# Shaping a minibinder for a CheY-like receiver domain

The target is a CheY chemotaxis protein, or CheY-like receiver (REC) domain, from Flavobacterium noncentrifugens.

Target sequence: MVSHSLSCFNVLMTTVPTIFYTDDDEDDLFIFKEAARNILVRIEIFNLGDKLMFALHNPPPFPAIIFIDLNMPGISGYDYIEQIRSFALLENLPIVVLSTASDPVTIERCKKIGVNYYITKPTSMQLLTKSIEFALRIEWENFNPSLAQFHHKH

Starting minibinder: MPMTPAERKRALMRMKAKLLLRHYKEELRKGVPEAPAILAVLNQPRSPEFDAVIDELFEEVEAQ

Computed backbone of the complex, before any changes:
Amino acid sequence: MVSHSLSCFNVLMTTVPTIFYTDDDEDDLFIFKEAARNILVRIEIFNLGDKLMFALHNPPPFPAIIFIDLNMPGISGYDYIEQIRSFALLENLPIVVLSTASDPVTIERCKKIGVNYYITKPTSMQLLTKSIEFALRIEWENFNPSLAQFHHKH
Amino acid sequence: MPMTPAERKRALMRMKAKLLLRHYKEELRKGVPEAPAILAVLNQPRSPEFDAVIDELFEEVEAQ
């Protein structure tokens, strides 16, 4: 009983998904970590897209999902998304945009370049937590949203 | 590097201020006049430390 229970517990703990989040805004990196503090996940944050790319090419950890901001100085989030999609090993990796932009042109562009889900940054911690939890529950293999379903509004 | 308790307290205060500022900007984008939008930010407990963080955030926005 105890030995079996400990074995199941160890397997569960080693299968905790890892989330990568990239944003040059240190406040939003902190907010994201706080929003996910009670979710059973490991979080790696990156304040620069080149650090994200390095981590993706040097597992472990390999992320179950990436959250990425669009507005970064120098090379934009759009460019990093296209880079990720250019690698066959990463073609099925879920990419979620988390951005303050909510205009249809931006959202449609993201869907076209291979983003899987778009979240407009919410104005509360609770809404952000719910958004992260929702993204973690998506069955990405069967997720083929319309444009309206692609965008997580608050 | 782990945060000290004081660093964490300030980071949480800055987090709260950032979310309030985001709410203010969203109200302006929806067409709410500035005075009512500001009142939504100010309708919460304040301290000199919180006010200073708000001022820092406004200065950062105006700088870029």
């Amino acid at each position: 009983m105890v030995s079996h229970s400990l074995s199941c517990f160890n397997v569960l703990m080693t299968t905790v998904p890892t989330i990568f989040y990239t944003d040059d805004d240190e406040d939003d990196l902190f907010i994201f970590k706080e929003a996910a503090r009670n979710i059973l996940v490991r979080i790696e944050i990156f304040n620069l897209g080149d650090k994200l790319m390095f981590a993706l090419h040097n597992p472990p950890p390999f992320p179950a999902i990436i959250f990425i901001d669009l507005n970064m100085p120098g090379i934009s989030g759009y460019d990093y998304i296209e880079q990720i999609r250019s690698f066959a090993l990463l073609e099925n990796l879920p990419i979620v945009v988390l951005s303050t932009a909510s205009d249809p042109v931006t959202i449609e562009r993201c869907k076209k370049i291979g983003v899987n889900y778009y979240i407009t940054k919410p104005t509360s911690m609770q809404l952000l937590t719910k958004s992260i939890e929702f993204a973690l529950r998506i069955e990405w293999e069967n997720f083929n949203p319309s444009l309206a379903q692609f965008h997580h509004k608050h | 590097m782990p945060m000290t308790p004081a660093e964490r307290k300030r980071a949480l205060m800055r987090m709260k201020a950032k979310l309030l500022l985001r709410h203010y900007k969203e109200e302006l984008r929806k067409g709410v006049p500035e005075a009512p939008a500001i009142l939504a930010v100010l309708n919460q407990p304040r301290s000199p430390e919180f006010d200073a963080v708000i001022d820092e955030l406004f200065e950062e926005v105006e700088a870029q």

Every structure and binding outcome here is predicted by computation, and none has been measured.

## The first helix and the target's acidic patch

Trial 1 changes the binder's A to L at position 11 and R to K at position 14. Both sit in its first helix, where A11 rests against the target's F30 and R14 forms a salt bridge with the target's D27. The pair is predicted to destabilize the complex, so the starting sequence remains the working design. No reliable binding pose emerges. Leucine may crowd the aromatic ring, or lysine may meet the aspartate less well than arginine does.

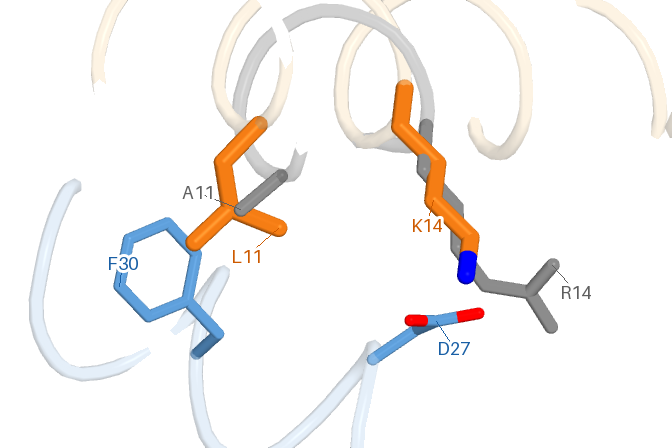
A to L at position 11 and R to K at position 14, with old side chains gray, new ones orange, and target residues D27 and F30 blue. Dashes in these pictures mark polar contacts in a single prediction; the text goes by what most predictions agree on, which may be fewer bonds.

Trial 2 substitutes L to V at position 19 and R to K at position 22. The binder's L19 touches target I31 and T123. Its R22 pairs with target D28, hydrogen bonds to the backbone of P122, and lies against T123 and the similarly charged K121. These substitutions are predicted to destabilize the complex, and the binder's placement becomes uncertain. Valine has less reach than leucine, while lysine lacks the broad guanidinium group that probably lets arginine engage several partners.

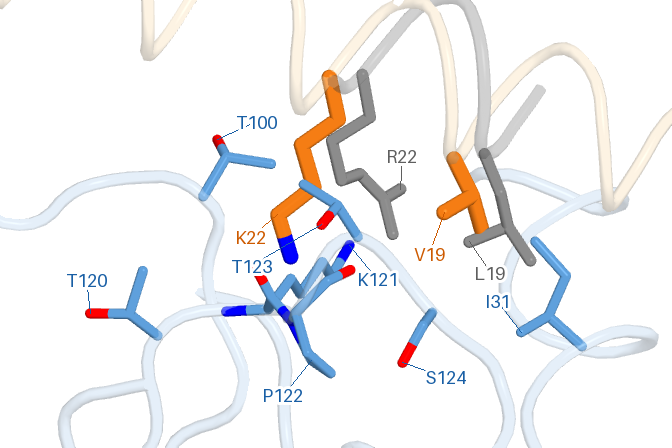
L to V at position 19 and R to K at position 22, overlaid on the earlier pose near target I31, K121, P122 and T123.

In trial 3, L to V at position 12 accompanies R to N at position 22. The leucine lies against target F30 and E34, and the arginine bridges to D28. The prediction is a less stable complex, with no dependable pose. Asparagine is short and neutral, so it cannot reproduce the salt bridge, which may be part of the cost.

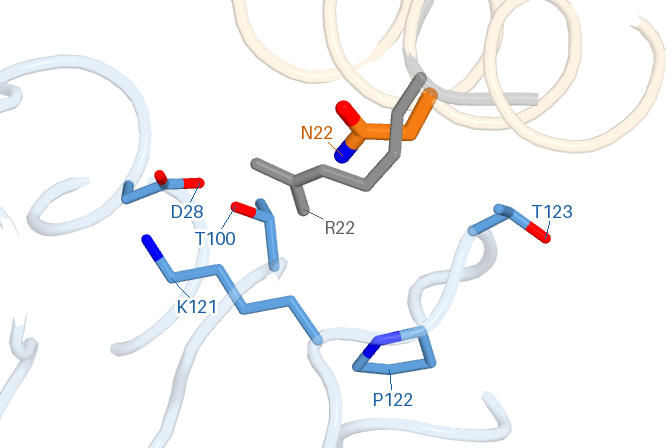
R to N at position 22, superimposed on the earlier pose beside target D28, K121 and P122.

Trial 4 replaces the arginines that pair with target D27 and D28, using R to L at position 14 and R to Q at position 22. Together they are predicted to destabilize the complex. The new contacts cannot be assigned, but removing two positive charges plausibly weakens the attraction to this acidic patch.

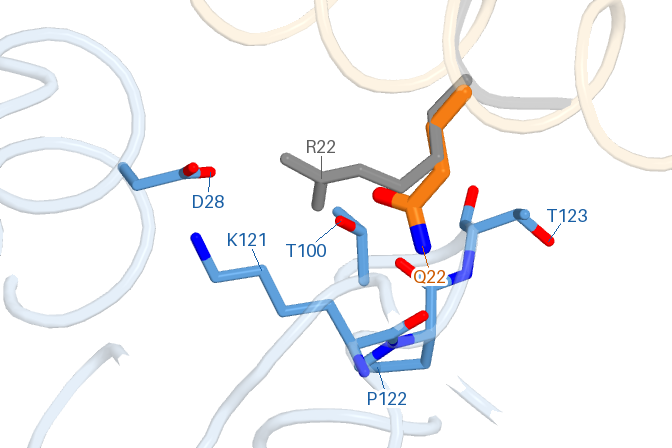
R to Q at position 22, placed on the earlier pose with target D28, P122 and T123.

## Nonpolar contacts around target F30 and I31

Trial 5 brings L to A at position 12 and L to Y at position 19. The first leucine contacts target F30 and E34, the second I31 and T123. Destabilization is predicted, and the binder finds no convincing position. Alanine may leave too little surface for packing, while tyrosine may be too bulky for the space it inherits.

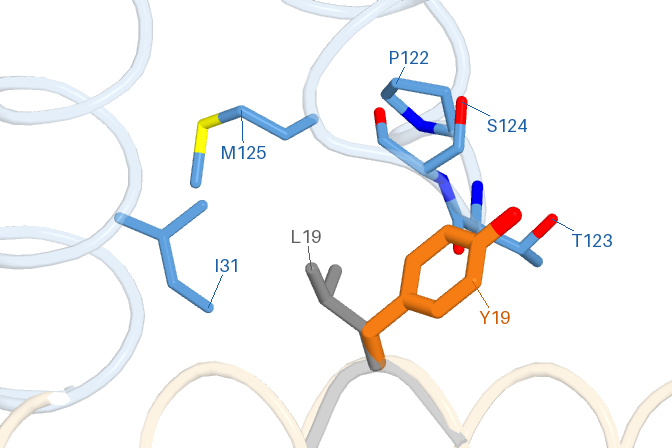
L to Y at position 19, overlaid on the earlier pose near target I31, T123 and M125.

Trial 6 combines L to M at position 12, beside target F30 and E34, with K to A at position 18. The binder's K18 forms salt bridges with target D25 and D27 and also touches I31. The complex is predicted to lose stability, and its geometry is unresolved. Alanine gives up both the lysine's charge and its long hydrocarbon stem, a likely penalty, although the methionine could contribute too.

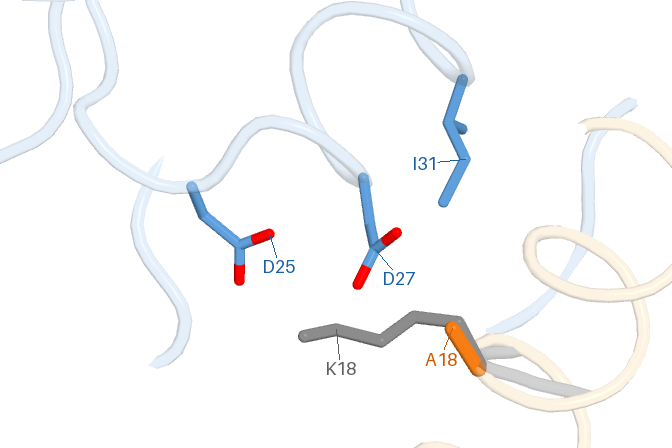
K to A at position 18, set on the earlier pose with target D25, D27 and I31.

In trial 7, the substitutions are M to F at position 15 and L to I at position 57. The binder's M15 sits among target F30, I31, E34 and M125, whereas its L57, in the third helix, only grazes target D27. This combination is predicted to destabilize the complex. No trustworthy pose results, perhaps because a rigid ring cannot fit where flexible methionine does.

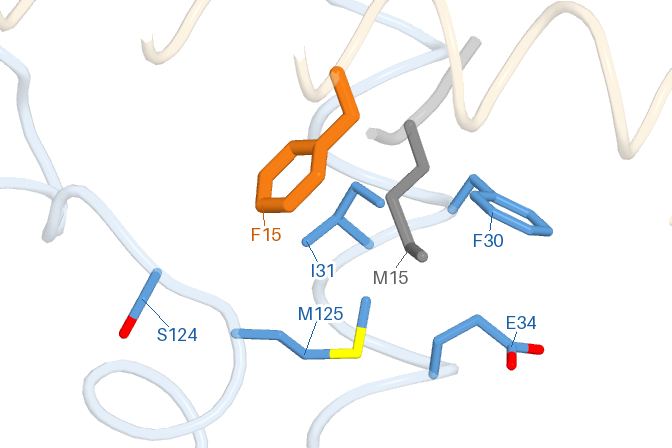
M to F at position 15, among target F30, I31, E34 and M125.

Trial 8 makes L to K at position 19 and H to N at position 23. Both original residues touch target T123, and the leucine also meets I31. The variant is predicted to form a less stable complex, with no clear binding arrangement. Placing a charge against the nonpolar isoleucine is one plausible cause.

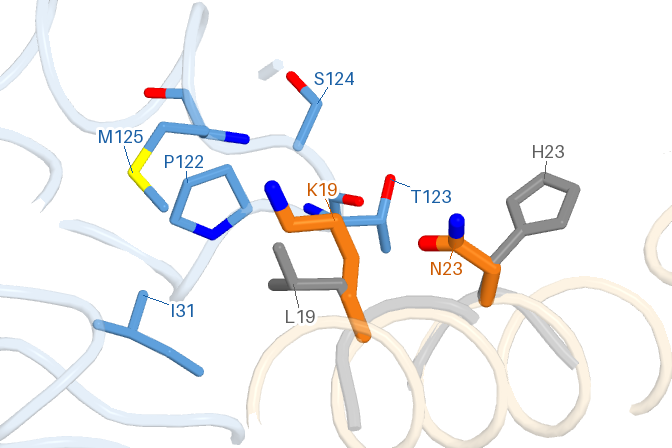
L to K at position 19 and H to N at position 23, overlaid on the earlier pose near target I31 and T123.

Trial 9 pairs R to L at position 14, the partner of target D27, with L to I at position 19, next to target I31 and T123. The predicted effect is destabilizing, and the pose is uncertain. Leucine cannot make the salt bridge, and isoleucine, which branches close to the backbone, may pack differently from the leucine it replaces.

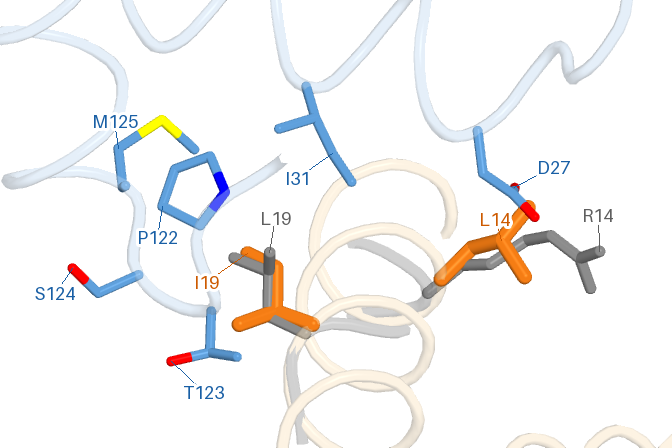
R to L at position 14 and L to I at position 19, superimposed on the earlier pose with target D27, I31 and T123.

Trial 10 introduces M to R at position 15 and L to Y at position 57. The methionine contacts target F30, I31, E34 and M125, while the leucine scarcely reaches D27. These changes are predicted to destabilize the complex, leaving no credible pose. Arginine could in principle pair with the target's E34, but its size and charge probably suit the nonpolar neighbors poorly.

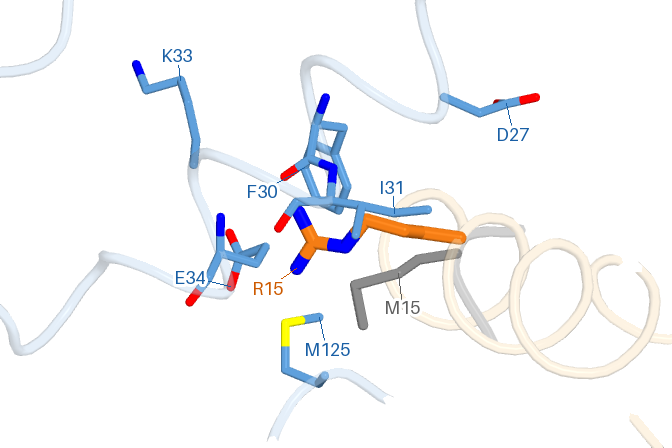
M to R at position 15, placed on the earlier pose among target F30, I31, E34 and M125.

Trial 11 introduces M to A at position 15 and Q to A at position 44. The methionine faces that same target cluster, and the binder's Q44 lies in a loop without lasting target contact. The pair is predicted to stabilize the complex greatly, and both substitutions enter the working design.

The binder's A15 touches only target F30 and I31, and its A44 makes no consistent contact. Its L19, however, now also reaches target S124 and M125. A smaller residue at position 15 may let the helix settle more snugly, although this trial cannot separate the two substitutions.

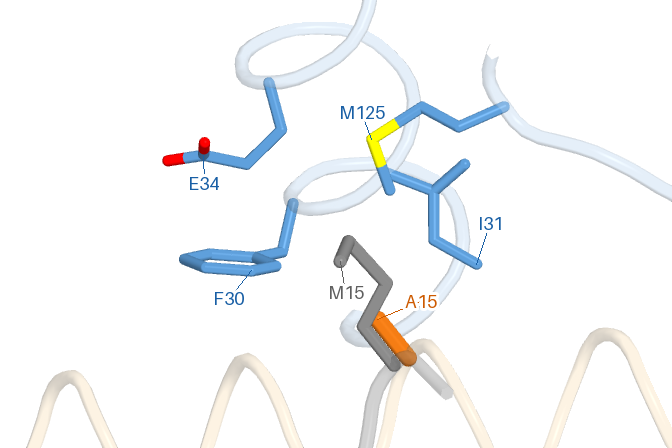
M to A at position 15, with target F30, I31, E34 and M125.

Trial 12 applies A to M at position 15 and F to Q at position 50. The alanine rests on target F30 and I31, while the third-helix phenylalanine has no regular target partner. The result is a predicted destabilization, so the working design keeps both. Methionine regains its contacts with target E34 and M125, a reminder that touching more residues need not mean fitting better. This supports a preference for alanine, though the change at position 50 may share the blame.

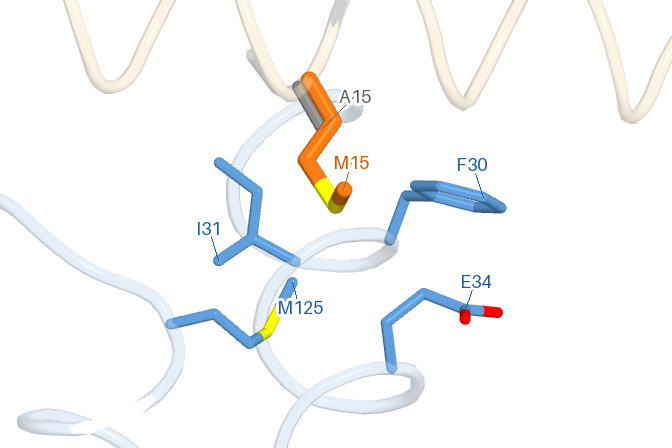
A to M at position 15, with target F30, I31, E34 and M125.

## The helix face from target D28 to F30

Trial 13 uses R to Q at position 14 and R to I at position 22, the residues that bridge to target D27 and D28. A large destabilization is predicted, and the binder cannot be placed reliably. Neither replacement is charged, so the two aspartates probably lose their partners.

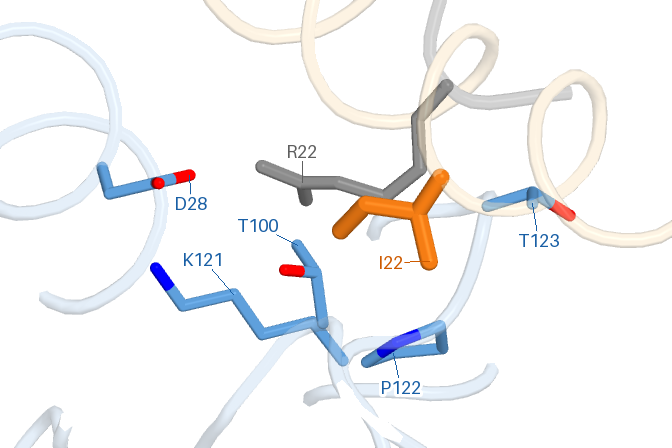
R to I at position 22, overlaid on the earlier pose near target D28, K121 and T123.

In trial 14, A to E at position 11 comes with R to S at position 22. The alanine touches target F30, and the arginine links D28 with the target loop around P122. The pair is predicted to destabilize the complex severely, with no well-defined pose. Adding a negative charge while removing a positive one is likely a poor match for an acidic surface.

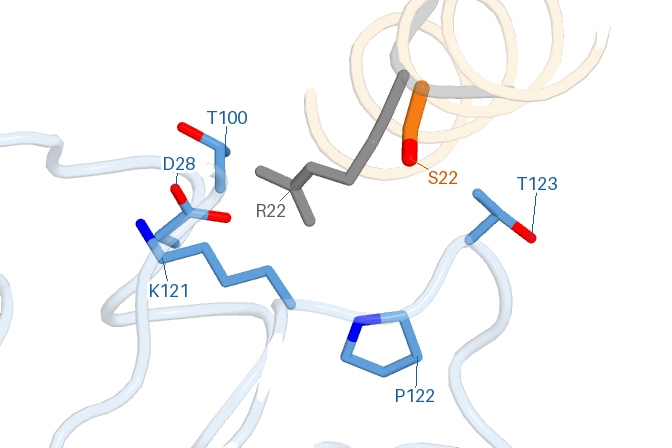
R to S at position 22, set on the earlier pose beside target D28, P122 and T123.

Trial 15 changes A to R at position 11 and A to I at position 15. Both alanines lie against target F30, and the second also touches I31. Predicted stability falls sharply, and no dependable contacts can be read. Larger side chains at these positions may hold the helix away from the target.

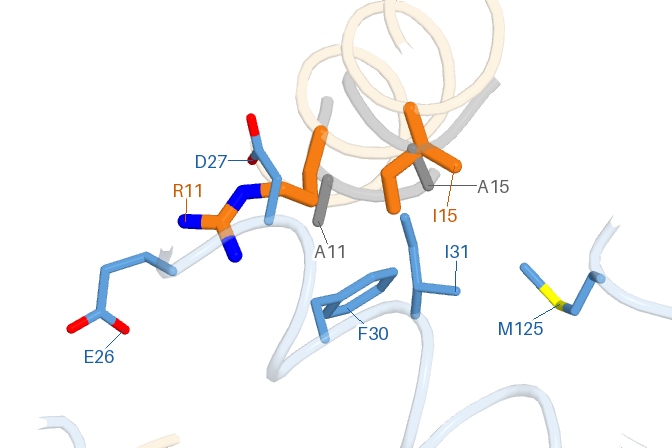
A to R at position 11 and A to I at position 15, near target D27, F30, I31 and M125.

## The binder's framework and its contact helix

Trial 16 makes V to G at position 32, in a binder loop, and F to N at position 50, in the third helix. Neither original residue has a sustained target contact. The substitutions are predicted to stabilize the complex, and both join the working design.

The new residues do not engage the target either, but the binder's E62 now lies against target S124 and M125 and hydrogen bonds to the latter's backbone. Binder E60 is no longer close to the like-charged target D27, and binder L12 loses contact with target E34. The third helix may have shifted, though the contacts do not reveal how either substitution would cause that.

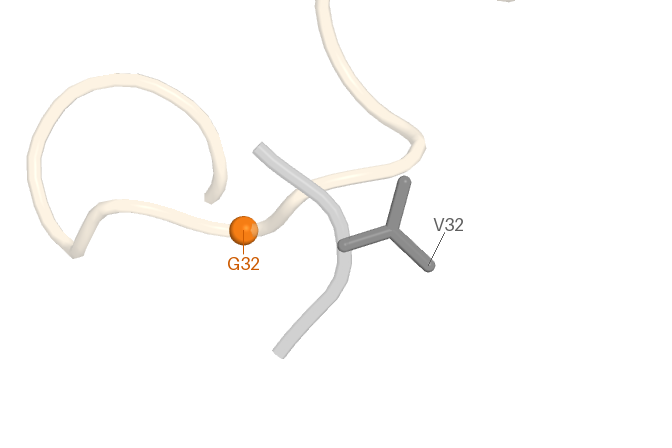
V to G at position 32, with the old binder overlaid on the new pose and no target residue near enough to draw.

Trial 17 combines R to E at position 14 with L to M at position 19. The arginine pairs with target D27, and the leucine now contacts I31, T123, S124 and M125. This variant is predicted to destabilize the complex greatly and yields no reliable pose. Glutamate probably turns attraction to the aspartate into repulsion, and methionine may not reproduce leucine's fit.

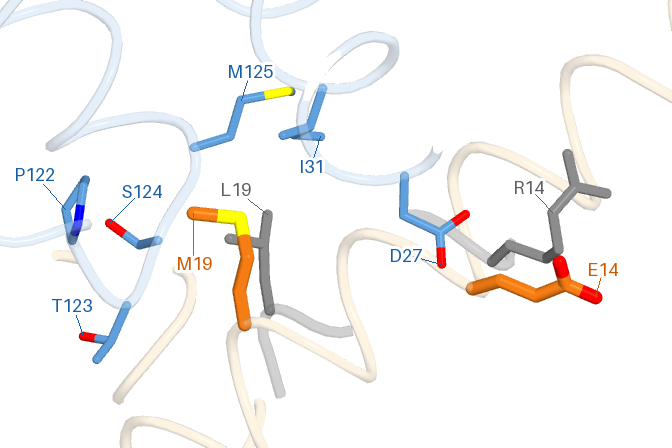
R to E at position 14 and L to M at position 19, with target D27, I31, T123 and M125.

Trial 18 substitutes R to Y at position 8 and L to Q at position 19. The binder's R8 forms a salt bridge with target E34, while its L19 sits between target I31 and the stretch from T123 to M125. The complex is predicted to become far less stable, and its arrangement is unclear. Losing a charge pair and making a nonpolar contact polar could both matter.

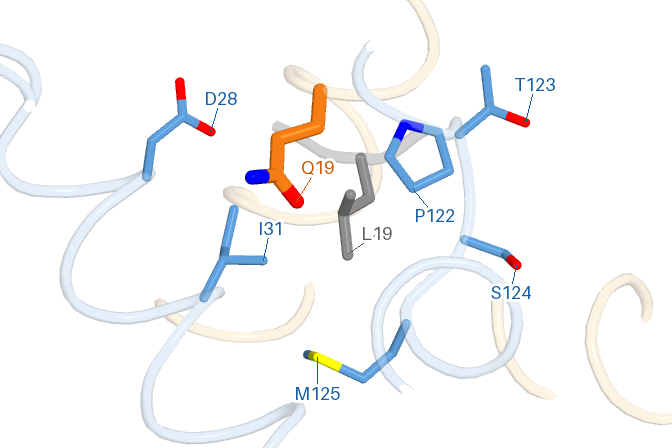
L to Q at position 19, superimposed on the earlier pose near target I31, T123, S124 and M125.

Trial 19 changes A to R at position 17 and L to N at position 28, two first-helix sites without persistent target contact. Together they are predicted to stabilize the complex, and the working design takes both. Neither new side chain settles against the target, but the binder's F58 gains a contact with target M125. A subtle adjustment of the fold or longer-range attraction to the acidic surface is possible, but direct contacts do not explain the gain.

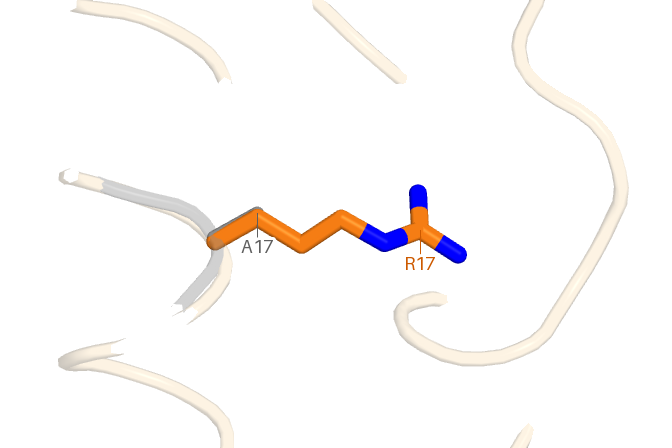
A to R at position 17, with no target residue close enough to be shown.

## The interface as a whole

The best design overall comes from trial 19 and is predicted to form a far more stable complex than the starting binder. It carries M to A at position 15, A to R at position 17, L to N at position 28, V to G at position 32, Q to A at position 44 and F to N at position 50.

Final minibinder: MPMTPAERKRALMRAKRKLLLRHYKEENRKGGPEAPAILAVLNAPRSPENDAVIDELFEEVEAQ

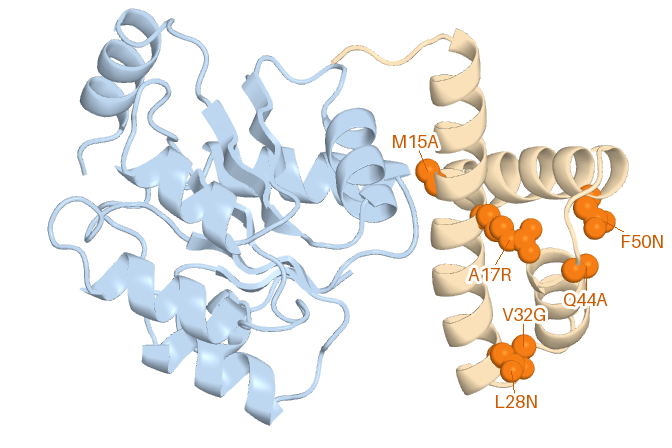
The final complex, with the target pale blue, the binder pale orange and side chains that differ from the start shown as orange spheres.

For this target, the predictions favor a helix with positive charges flanking a compact nonpolar center. The binder's R8, R14, K18 and R22 pair with the target's E34, D27, D25 and D28, respectively. Every variant that replaces one of them fares worse, even with lysine for arginine at position 14 or 22. Because substitutions always come in pairs, each individual preference remains an inference.

In the center, the predictions favor alanines at binder positions 11 and 15, close against target F30, with leucines at positions 12 and 19. The binder's L19 spans target I31 and T123 to M125, and no variant replacing it improves predicted stability. Binder M3 and H23 add contacts with target F30 and T123, while third-helix F58 and E62 meet target M125. That glutamate also hydrogen bonds to the backbone of target M125 and Q126.

The predictions argue against bulk at binder positions 11 and 15, against reshaping position 19 or making it polar, and against neutralizing or reversing the charges that face the target's acidic residues. They leave more room in the surrounding framework, where substitutions without direct target contact can accompany a better predicted fit.